Side-chain substitutions in a minibinder against a hemerythrin-like protein

The target was a hemerythrin-like domain-containing protein from Campylobacterota.

Target sequence: MFFDLFSSKNKKIVKRWMKEHEEIVTLAHKIIAAYSSNNHILAKKELISLNNTAVNHLMNEDIELYKLLKKRNDMHHKIESDIKKFKENFSETKINLMKFLTYYSKAETPLDESFFDQFNSLVGILGERIDFEENNLYQKLEAI

Starting binder sequence: QSLARLVAEFALFIVVQGKVNDKIIEDLAEILLDVELDEFYKAVEKIKNEFLDSEENKKKYLEIVEKVLKEYEKIKSQ

Structure prediction before any mutation:
């Protein structure tokens, strides 16, 4: 039987991140449904929630990942390299997603056709990132 | 260095959200202890020029960066 306090802590962190992913996906679907039903008031309300949830997740995940890897510095060079490359590939998308969500979450900004086209594209990209994290990155983090 | 970029990106997030949090500033400053400052300055310049197009937002961004550096110097002097 393994007694691995770091593995247990990592699993708790990953479990929380996966729950935040579920919240993000749920909110994205609610926005699409509300917009498609011409309920822009509800879509805006859910978008404000998505902005808070998604931005907080993206910001906190990076800090928590740094702290986690800093404590586990021995045989982790390959994992750190993979994570660094992953973070660099997503960096521009993360910034653009945050700017988009913040702009359209403003009360005075109408949810127009440009919003919906861009939102669908960003949801697709975000979904791909979430799937990659859950199927690759998080498994590696739980094992260390 | 990706760690330098992490701090520079986080400062951008603060500007975009329009909220300053002292705890976040402290966390970023602590990360800078593990970063070569020349790499941080390069990352700041790159992000400022790539993702900010108004002088008002560039000024706000640099103000946040200075807050992080001030806290970094405070921690380093302890």
């Amino acid at each position: 039987m393994f007694f691995d306090l770091f593995s247990s802590k990592n699993k708790k962190i990953v479990k929380r991140w996966m729950k935040e992913h579920e919240e993000i996906v749920t909110l994205a679907h609610k926005i699409i449904a509300a917009y498609s039903s011409n309920n822009h008031i509800l879509a805006k309300k859910e978008l404000i929630s998505l902005n808070n949830t998604a931005v907080n997740h993206l910001m906190n995940e990076d800090i928590e990942l740094y702290k986690l890897l800093k404590k586990r510095n021995d045989m982790h060079h390959k994992i750190e390299s993979d994570i660094k490359k992953f973070k660099e590939n997503f960096s521009e998308t993360k910034i653009n997603l945050m700017k988009f969500l913040t702009y359209y979450s403003k009360a005075e900004t109408p949810l127009d056709e440009s919003f919906f086209d861009q939102f669908n594209s960003l949801v697709g990209i975000l979904g791909e990132r979430i799937d990659f994290e859950e199927n690759n990155l998080y498994q590696k983090l739980e094992a260390i | 260095q990706s760690l330098a970029r992490l701090v520079a990106e986080f400062a951008l997030f603060i500007v975009v959200q329009g909220k300053v949090n002292d705890k976040i500033i402290e966390d970023l400053a602590e990360i800078l202890l593990d970063v070569e400052l020349d790499e941080f300055y390069k990352a700041v310049e790159k992000i400022k020029n790539e993702f900010l197009d108004s002088e008002e937002n560039k000024k706000k961004y640099l103000e946040i960066v200075e807050k992080v550096l001030k806290e970094y110097e405070k921690i380093k002097s302890q």

All structures and effects on binding described here were computed, not measured, and may be mistaken.

Trial 1 changed the binder's Leu6 to Glu, Phe13 to Tyr and Lys48 to Leu. The variant ranked lower than the parent sequence and could not be placed reliably on the target. In the parent, Leu6 lay against the target's Asp62, and Phe13 rested on its Met59, Ile95 and Met98, while Lys48 had no lasting contact. A carboxylate beside an aspartate or a hydroxyl among nonpolar side chains could each have been costly.

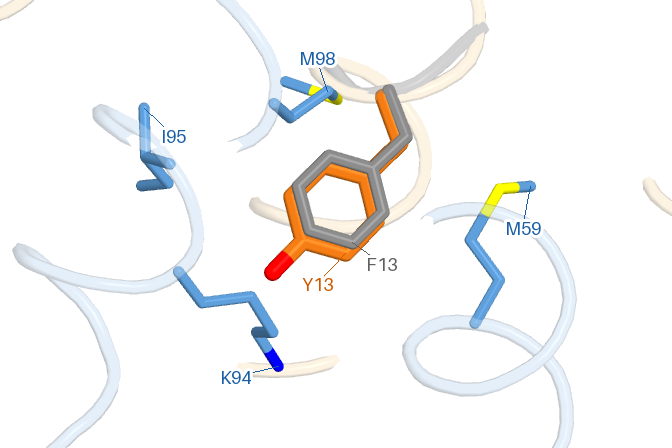
Phe13 to Tyr near the target's Met59, Ile95 and Met98, with the variant overlaid on the parent's pose, the old side chain gray, the new orange and target residues blue. In every panel, a dashed line is a polar contact in that particular model; the description keeps to bonds found in a majority of the models.

Trial 2, Glu9 to Gln with Leu28 to Lys, was far inferior by the score and also gave no dependable pose. The binder's Glu9 had formed a salt bridge with the target's Lys94 and a hydrogen bond to Ser91, although it lay near the like charge of Asp62. Glutamine could not keep that salt bridge. Leu28 only grazed the target's Ile63, but a lysine there may have disturbed the binder's own helix packing.

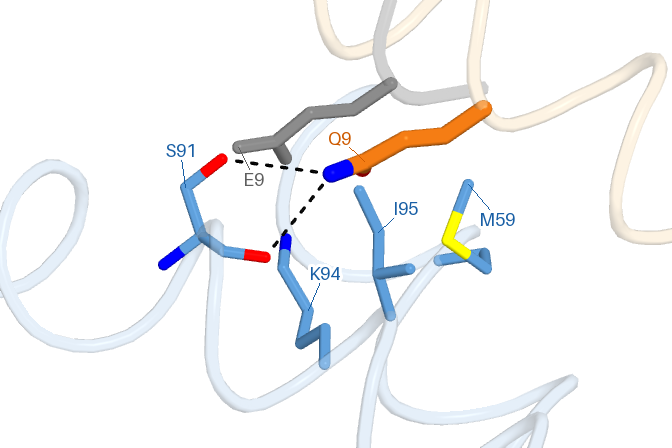
Glu9 to Gln beside the target's Ser91, Lys94 and Ile95.

In trial 3, Arg5 to Ser and Glu9 to Thr left the ranking about level, and the parent sequence was retained. Both of the binder's hydrogen bonds to the target's Ser91 disappeared, along with the bridge to Lys94 and the repulsion from Asp62, while Thr9 still touched Ile95. The charge at position 9 thus seemed dispensable, casting suspicion on Lys28 in the previous trial.

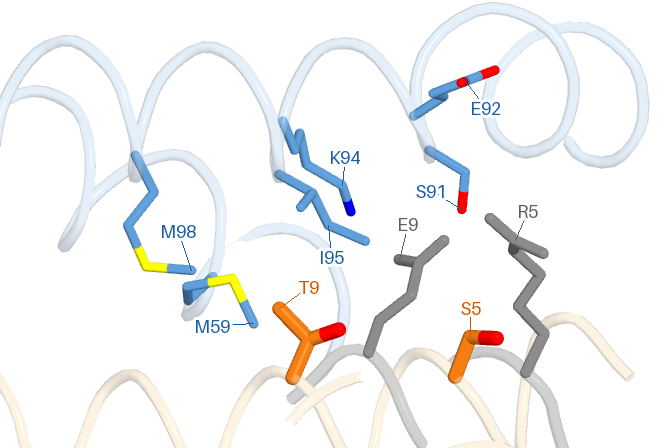
Arg5 to Ser and Glu9 to Thr near the target's Ser91, Lys94 and Ile95.

Trial 4 changed Phe10 to Ile, and the variant ranked far higher, becoming the parent sequence. Both side chains, on the binder's first helix, sat against the target's Met59 and Ile63. The main gains came on the second helix, where Ile24 now reached the target's Met59 and Asp27 its Ile63. The smaller, branched side chain probably kept the hydrophobic contact while letting the neighboring helix settle closer.

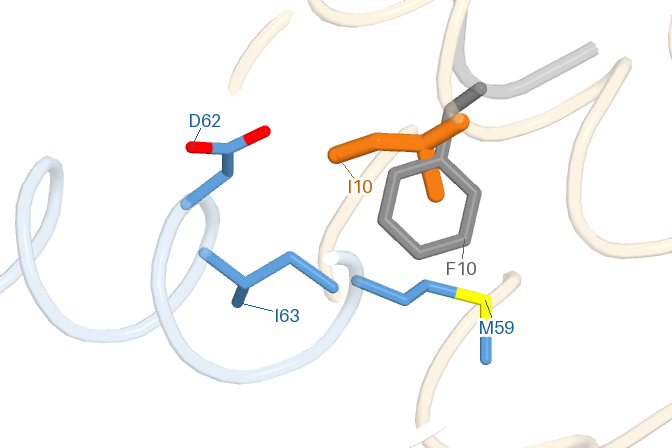
Phe10 to Ile beside the target's Met59, Asp62 and Ile63.

Asp53 to Glu, in trial 5, made no appreciable difference to the score and was not kept. Neither acid at this binder loop position engaged the target consistently. The binder's Phe51 stopped packing against the target's Lys99, at no evident cost.

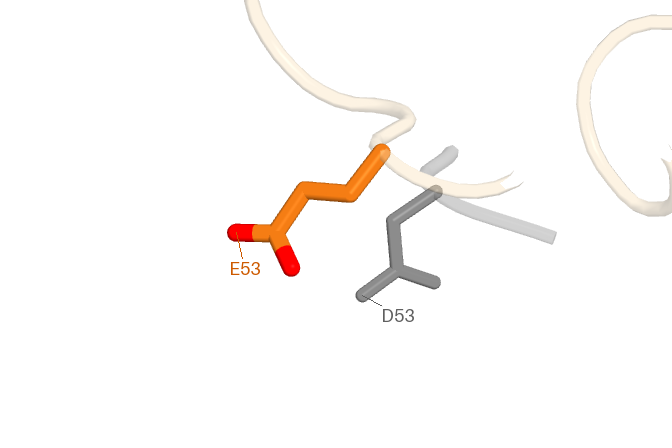
Asp53 to Glu, with no target residue near enough to draw.

Trial 6 combined Ile24 to Leu, Asp27 to Ile and Glu30 to Tyr on the binder's second helix, and ranked far lower. Ile24 had fitted against the target's Met59 and Ile63, which leucine only brushed. Ile27 gave up the salt bridge to the target's Lys67, and Tyr30 met its Tyr66 as faintly as glutamate had. Added hydrophobicity had brought looser contact, although no one substitution could be blamed.

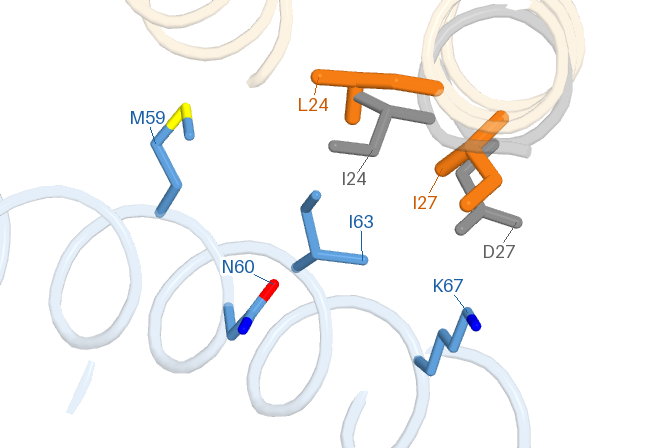
Ile24 to Leu and Asp27 to Ile facing the target's Met59, Ile63 and Lys67.

The variant in trial 7, carrying Gln17 to Met and Asp27 to Glu, was inferior by the score. The binder's Met17 touched the target's Val55, as glutamine had. Glu27 preserved the salt bridge to the target's Lys67 and the contact with Ile63, but no longer lay snugly against the lysine. Such small differences did not clearly explain the decline.

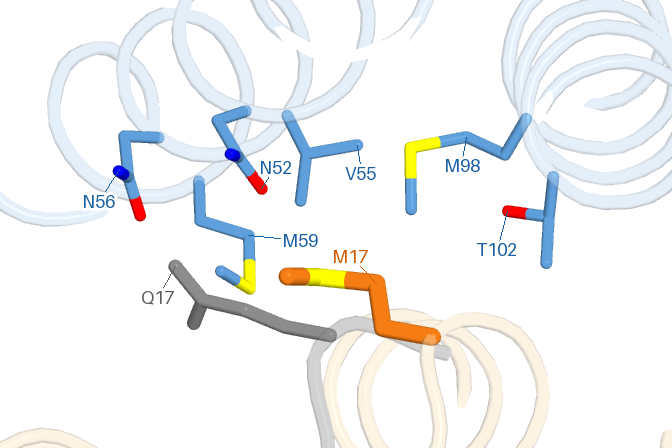
Gln17 to Met near the target's Val55, Asn56 and Met59.

Trial 8 introduced Leu6 to Phe, Gln17 to Leu and Phe51 to Tyr, and ranked below the parent sequence. Phe6 extended to the target's Lys87, Leu17 spread from Val55 onto Asn52, Asn56 and Met59, and Tyr51 stayed on Ile95 and Lys99. Meanwhile, the binder's Arg5 lost its hydrogen bond to the target's Ser91, and Glu9 its bridge to Lys94. Similar losses were tolerated in trial 3, so the cause may instead have been crowding, or leucine lying against polar asparagines.

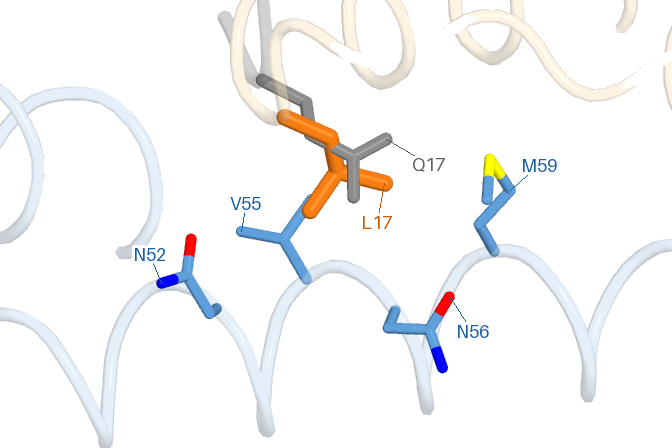
Gln17 to Leu among the target's Asn52, Val55, Asn56 and Met59.

In trial 9, the binder's Leu62 to Asp ranked about even with the parent sequence and was set aside. This position on the fourth helix had no persistent target contact with either side chain, which probably explained why so sharp a chemical change mattered so little.

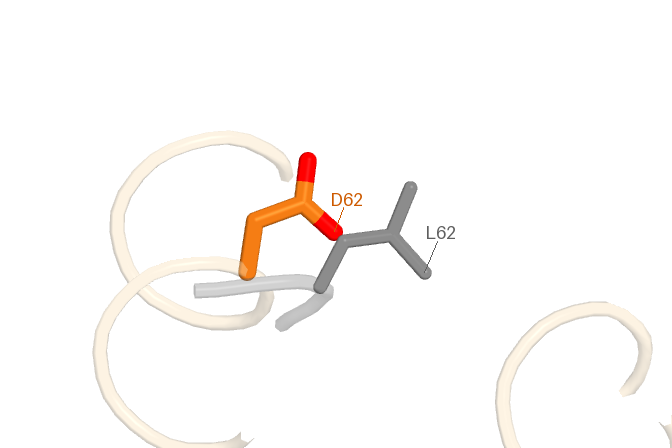
Leu62 to Asp in the binder, with no target residue within drawing range.

Trial 10 paired Ile10 to Asn with Glu30 to Asp and proved inferior by the score. The binder's Asn10 made a hydrogen bond to the target's Asp62 but gave up the packing on Met59 and Ile63. Position 30 remained peripheral, skimming the target's Tyr66 and now Lys70. The likeliest reading was that a polar bond had not repaid the loss of hydrophobic contact.

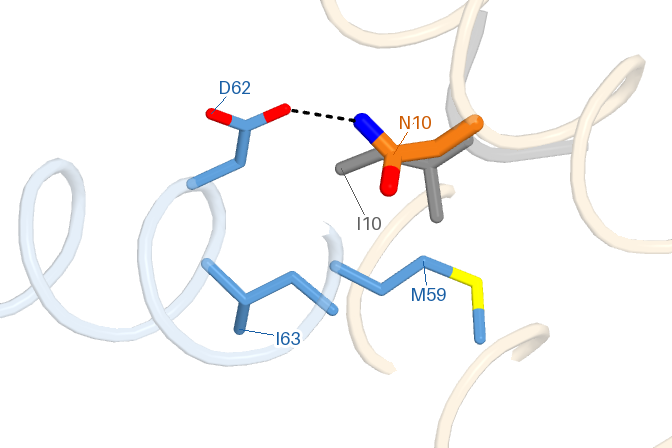
Ile10 to Asn beside the target's Met59, Asp62 and Ile63.

With Glu30 to Trp, Asp34 to Ser and Glu50 to Asp, the variant in trial 11 ranked far lower. The binder's Ser34 kept the hydrogen bond to the target's Tyr66 but could not replace the salt bridge to Lys70. Trp30 found no stable partner, and Asp50 escaped the like charge of the target's Glu92. The lost bridge was a plausible cause, though it was not tested alone.

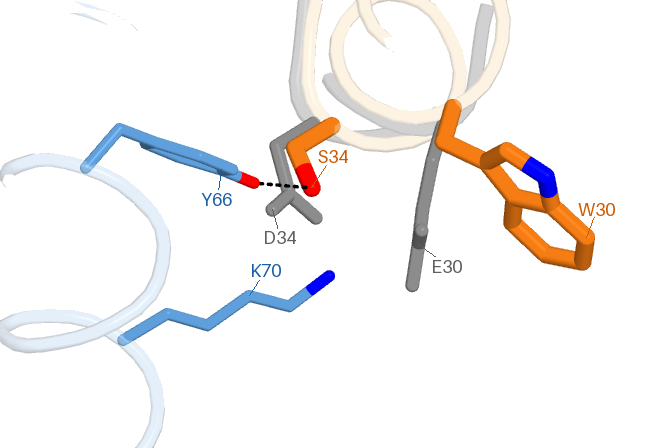
Glu30 to Trp and Asp34 to Ser near the target's Tyr66 and Lys70.

Trial 12 made the single substitution Asp27 to Phe, which was far inferior by the score. The ring lay against the target's Ile63, Tyr66 and Lys67, a broader footprint than that of aspartate, but the salt bridge to Lys67 was gone. This binder position apparently needed a compact acid more than extra surface, consistent with the setbacks of the variants bearing isoleucine or the longer glutamate there.

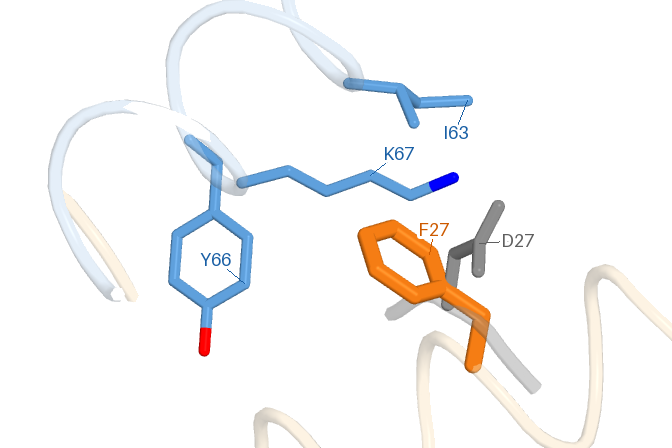
Asp27 to Phe against the target's Ile63, Tyr66 and Lys67.

Arg5 to Pro, Lys23 to Met and Ile24 to Lys together ranked far lower in trial 13. Met23 removed a repulsion between the binder and the target's Lys67. However, Pro5 lost the hydrogen bond to the target's Ser91, and Lys24 kept contact with Met59 but not Ile63. Proline may have distorted the first helix, and a charged residue was probably ill suited to the nonpolar patch under position 24.

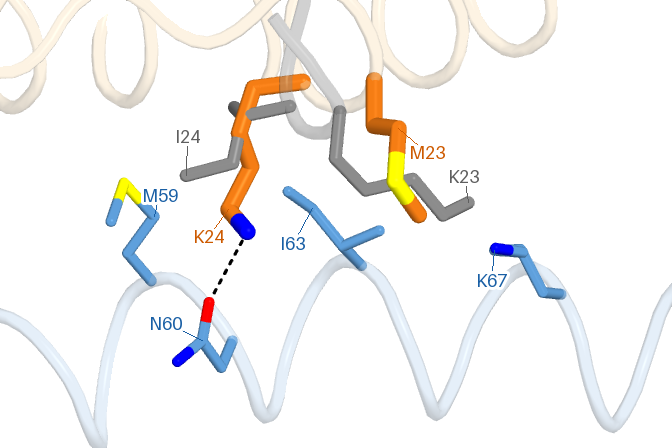
Lys23 to Met and Ile24 to Lys near the target's Met59, Ile63 and Lys67.

Trial 14 changed Gln1 to Ser and Ser2 to Glu. The variant was superior by the score and became the parent sequence. Neither position had held a steady contact in the preceding parent. Now Ser1 hydrogen-bonded to the target's Glu80, backbone hydrogen bonds linked Glu2 and Leu3 to the same residue, and Glu2 lay against the target's Ile83 and Lys84. The first turn of a helix has free amide groups that suit a carboxylate, so this anchoring plausibly outweighed the loss of the bridge from Glu9 to the target's Lys94.

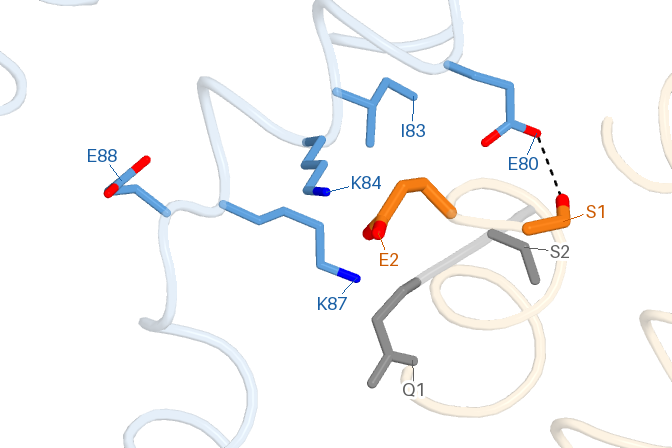
Gln1 to Ser and Ser2 to Glu beside the target's Glu80, Ile83 and Lys84.

In trial 15, Leu6 to Met was essentially tied with the parent sequence and was not adopted. Methionine stayed against the target's Asp62 but lost leucine's contact with Ile83, while the binder's Glu9 regained its bridge to the target's Lys94. Either flexible nonpolar side chain seemed adequate here.

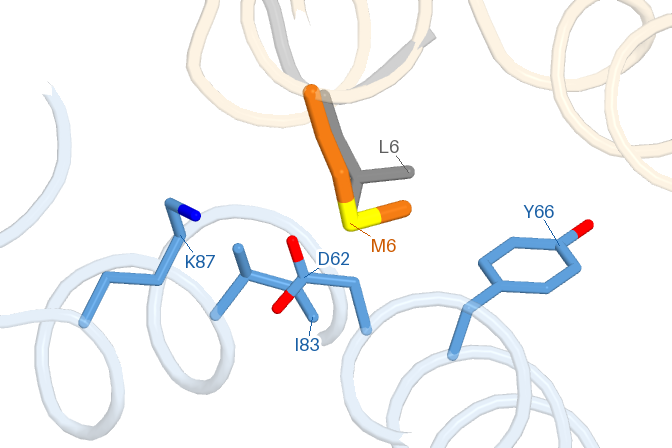
Leu6 to Met among the target's Asp62, Tyr66, Ile83 and Lys87.

Trial 16 brought together Lys23 to Tyr, Asp34 to Lys and Phe51 to Asp. It ranked far lower, and no trustworthy pose emerged. Although Tyr23 removed a positive charge near the target's Lys67, Lys34 put one where aspartate had paired with the target's Lys70. Asp51 replaced a ring that had rested on the target's Glu92 and Ile95. Either of these last two substitutions could have created repulsion.

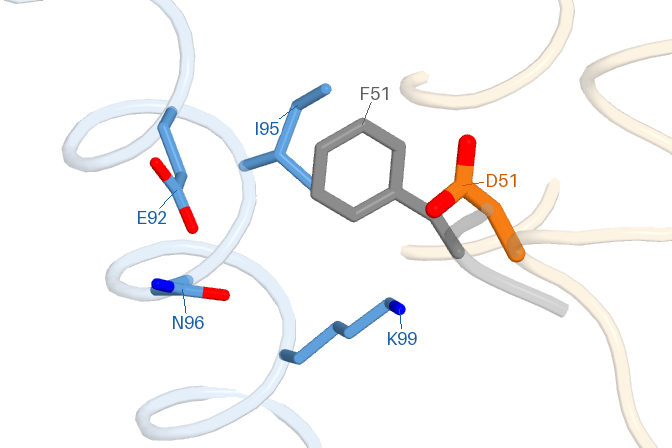
Phe51 to Asp near the target's Glu92, Ile95 and Lys99.

Trial 17, Leu3 to Val with Ile31 to Ala, was far inferior by the score. Both smaller residues still touched the target's Tyr66, but Val3 lost leucine's contacts with Ile79, Glu80 and Ile83. The hydrogen bonds between the binder's first three residues and the target's Glu80 vanished as well. Leucine's reach probably helped seat the helix end, although the loss of bulk at position 31 may also have contributed.

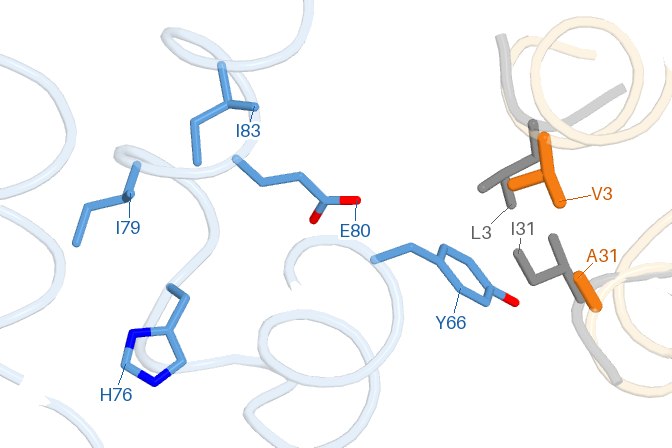
Leu3 to Val and Ile31 to Ala near the target's Tyr66, Ile79, Glu80 and Ile83.

In trial 18, Leu6 to Met, Val16 to Ala and Val20 to Arg ranked higher and were carried forward. Met6 again touched the target's Asp62, and Arg20, in a loop, made no lasting contact. Ala16 kept the target's Met98 but released Lys99 and Thr102. Nearby, the binder's Leu12 gained contact with the target's Met98, Phe13 with Leu58, and Gln17 formed a hydrogen bond to Asn56. Since Met6 alone had been neutral, the smaller Ala16 may have let the helix sit closer, but its effect was not separated from that of Arg20.

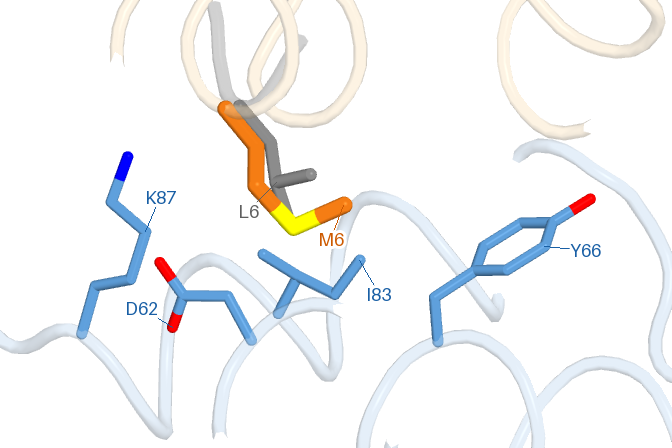
Leu6 to Met beside the target's Asp62, Tyr66, Ile83 and Lys87.

This variant was the best overall. It ranked far higher than the starting binder, had a confidently predicted interface, and carried Ser1, Glu2, Met6, Ile10, Ala16 and Arg20.

Final binder sequence: SELARMVAEIALFIVAQGKRNDKIIEDLAEILLDVELDEFYKAVEKIKNEFLDSEENKKKYLEIVEKVLKEYEKIKSQ

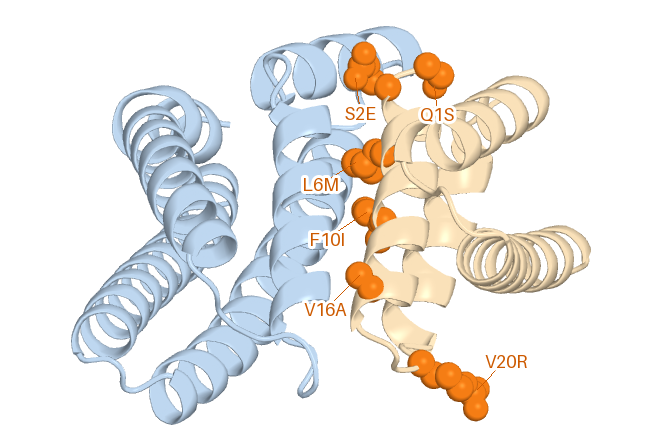
The final complex, with the target pale blue, the binder pale orange and side chains that differ from the start as orange spheres.

The predictions favored a closely fitted hydrophobic center: the binder's Ile10 on the target's Met59 and Ile63, Ile24 on Met59, and Leu12, Phe13 and a small residue at 16 around Ile95 and Met98. Binder Phe51 added cover on the target's Ile95, and Leu3 and Ile31 lay against its Tyr66, while position 6 accepted leucine or methionine. At the margins, the predictions favored the binder's Asp27 and Asp34 opposite the target's Lys67 and Lys70, Gln17 beside Asn56, and a Ser1 and Glu2 helix end at Glu80. They weighed against removing those aspartates, shortening Leu3, putting polar or charged groups on the nonpolar patches, and adding bulk merely to touch more of the target.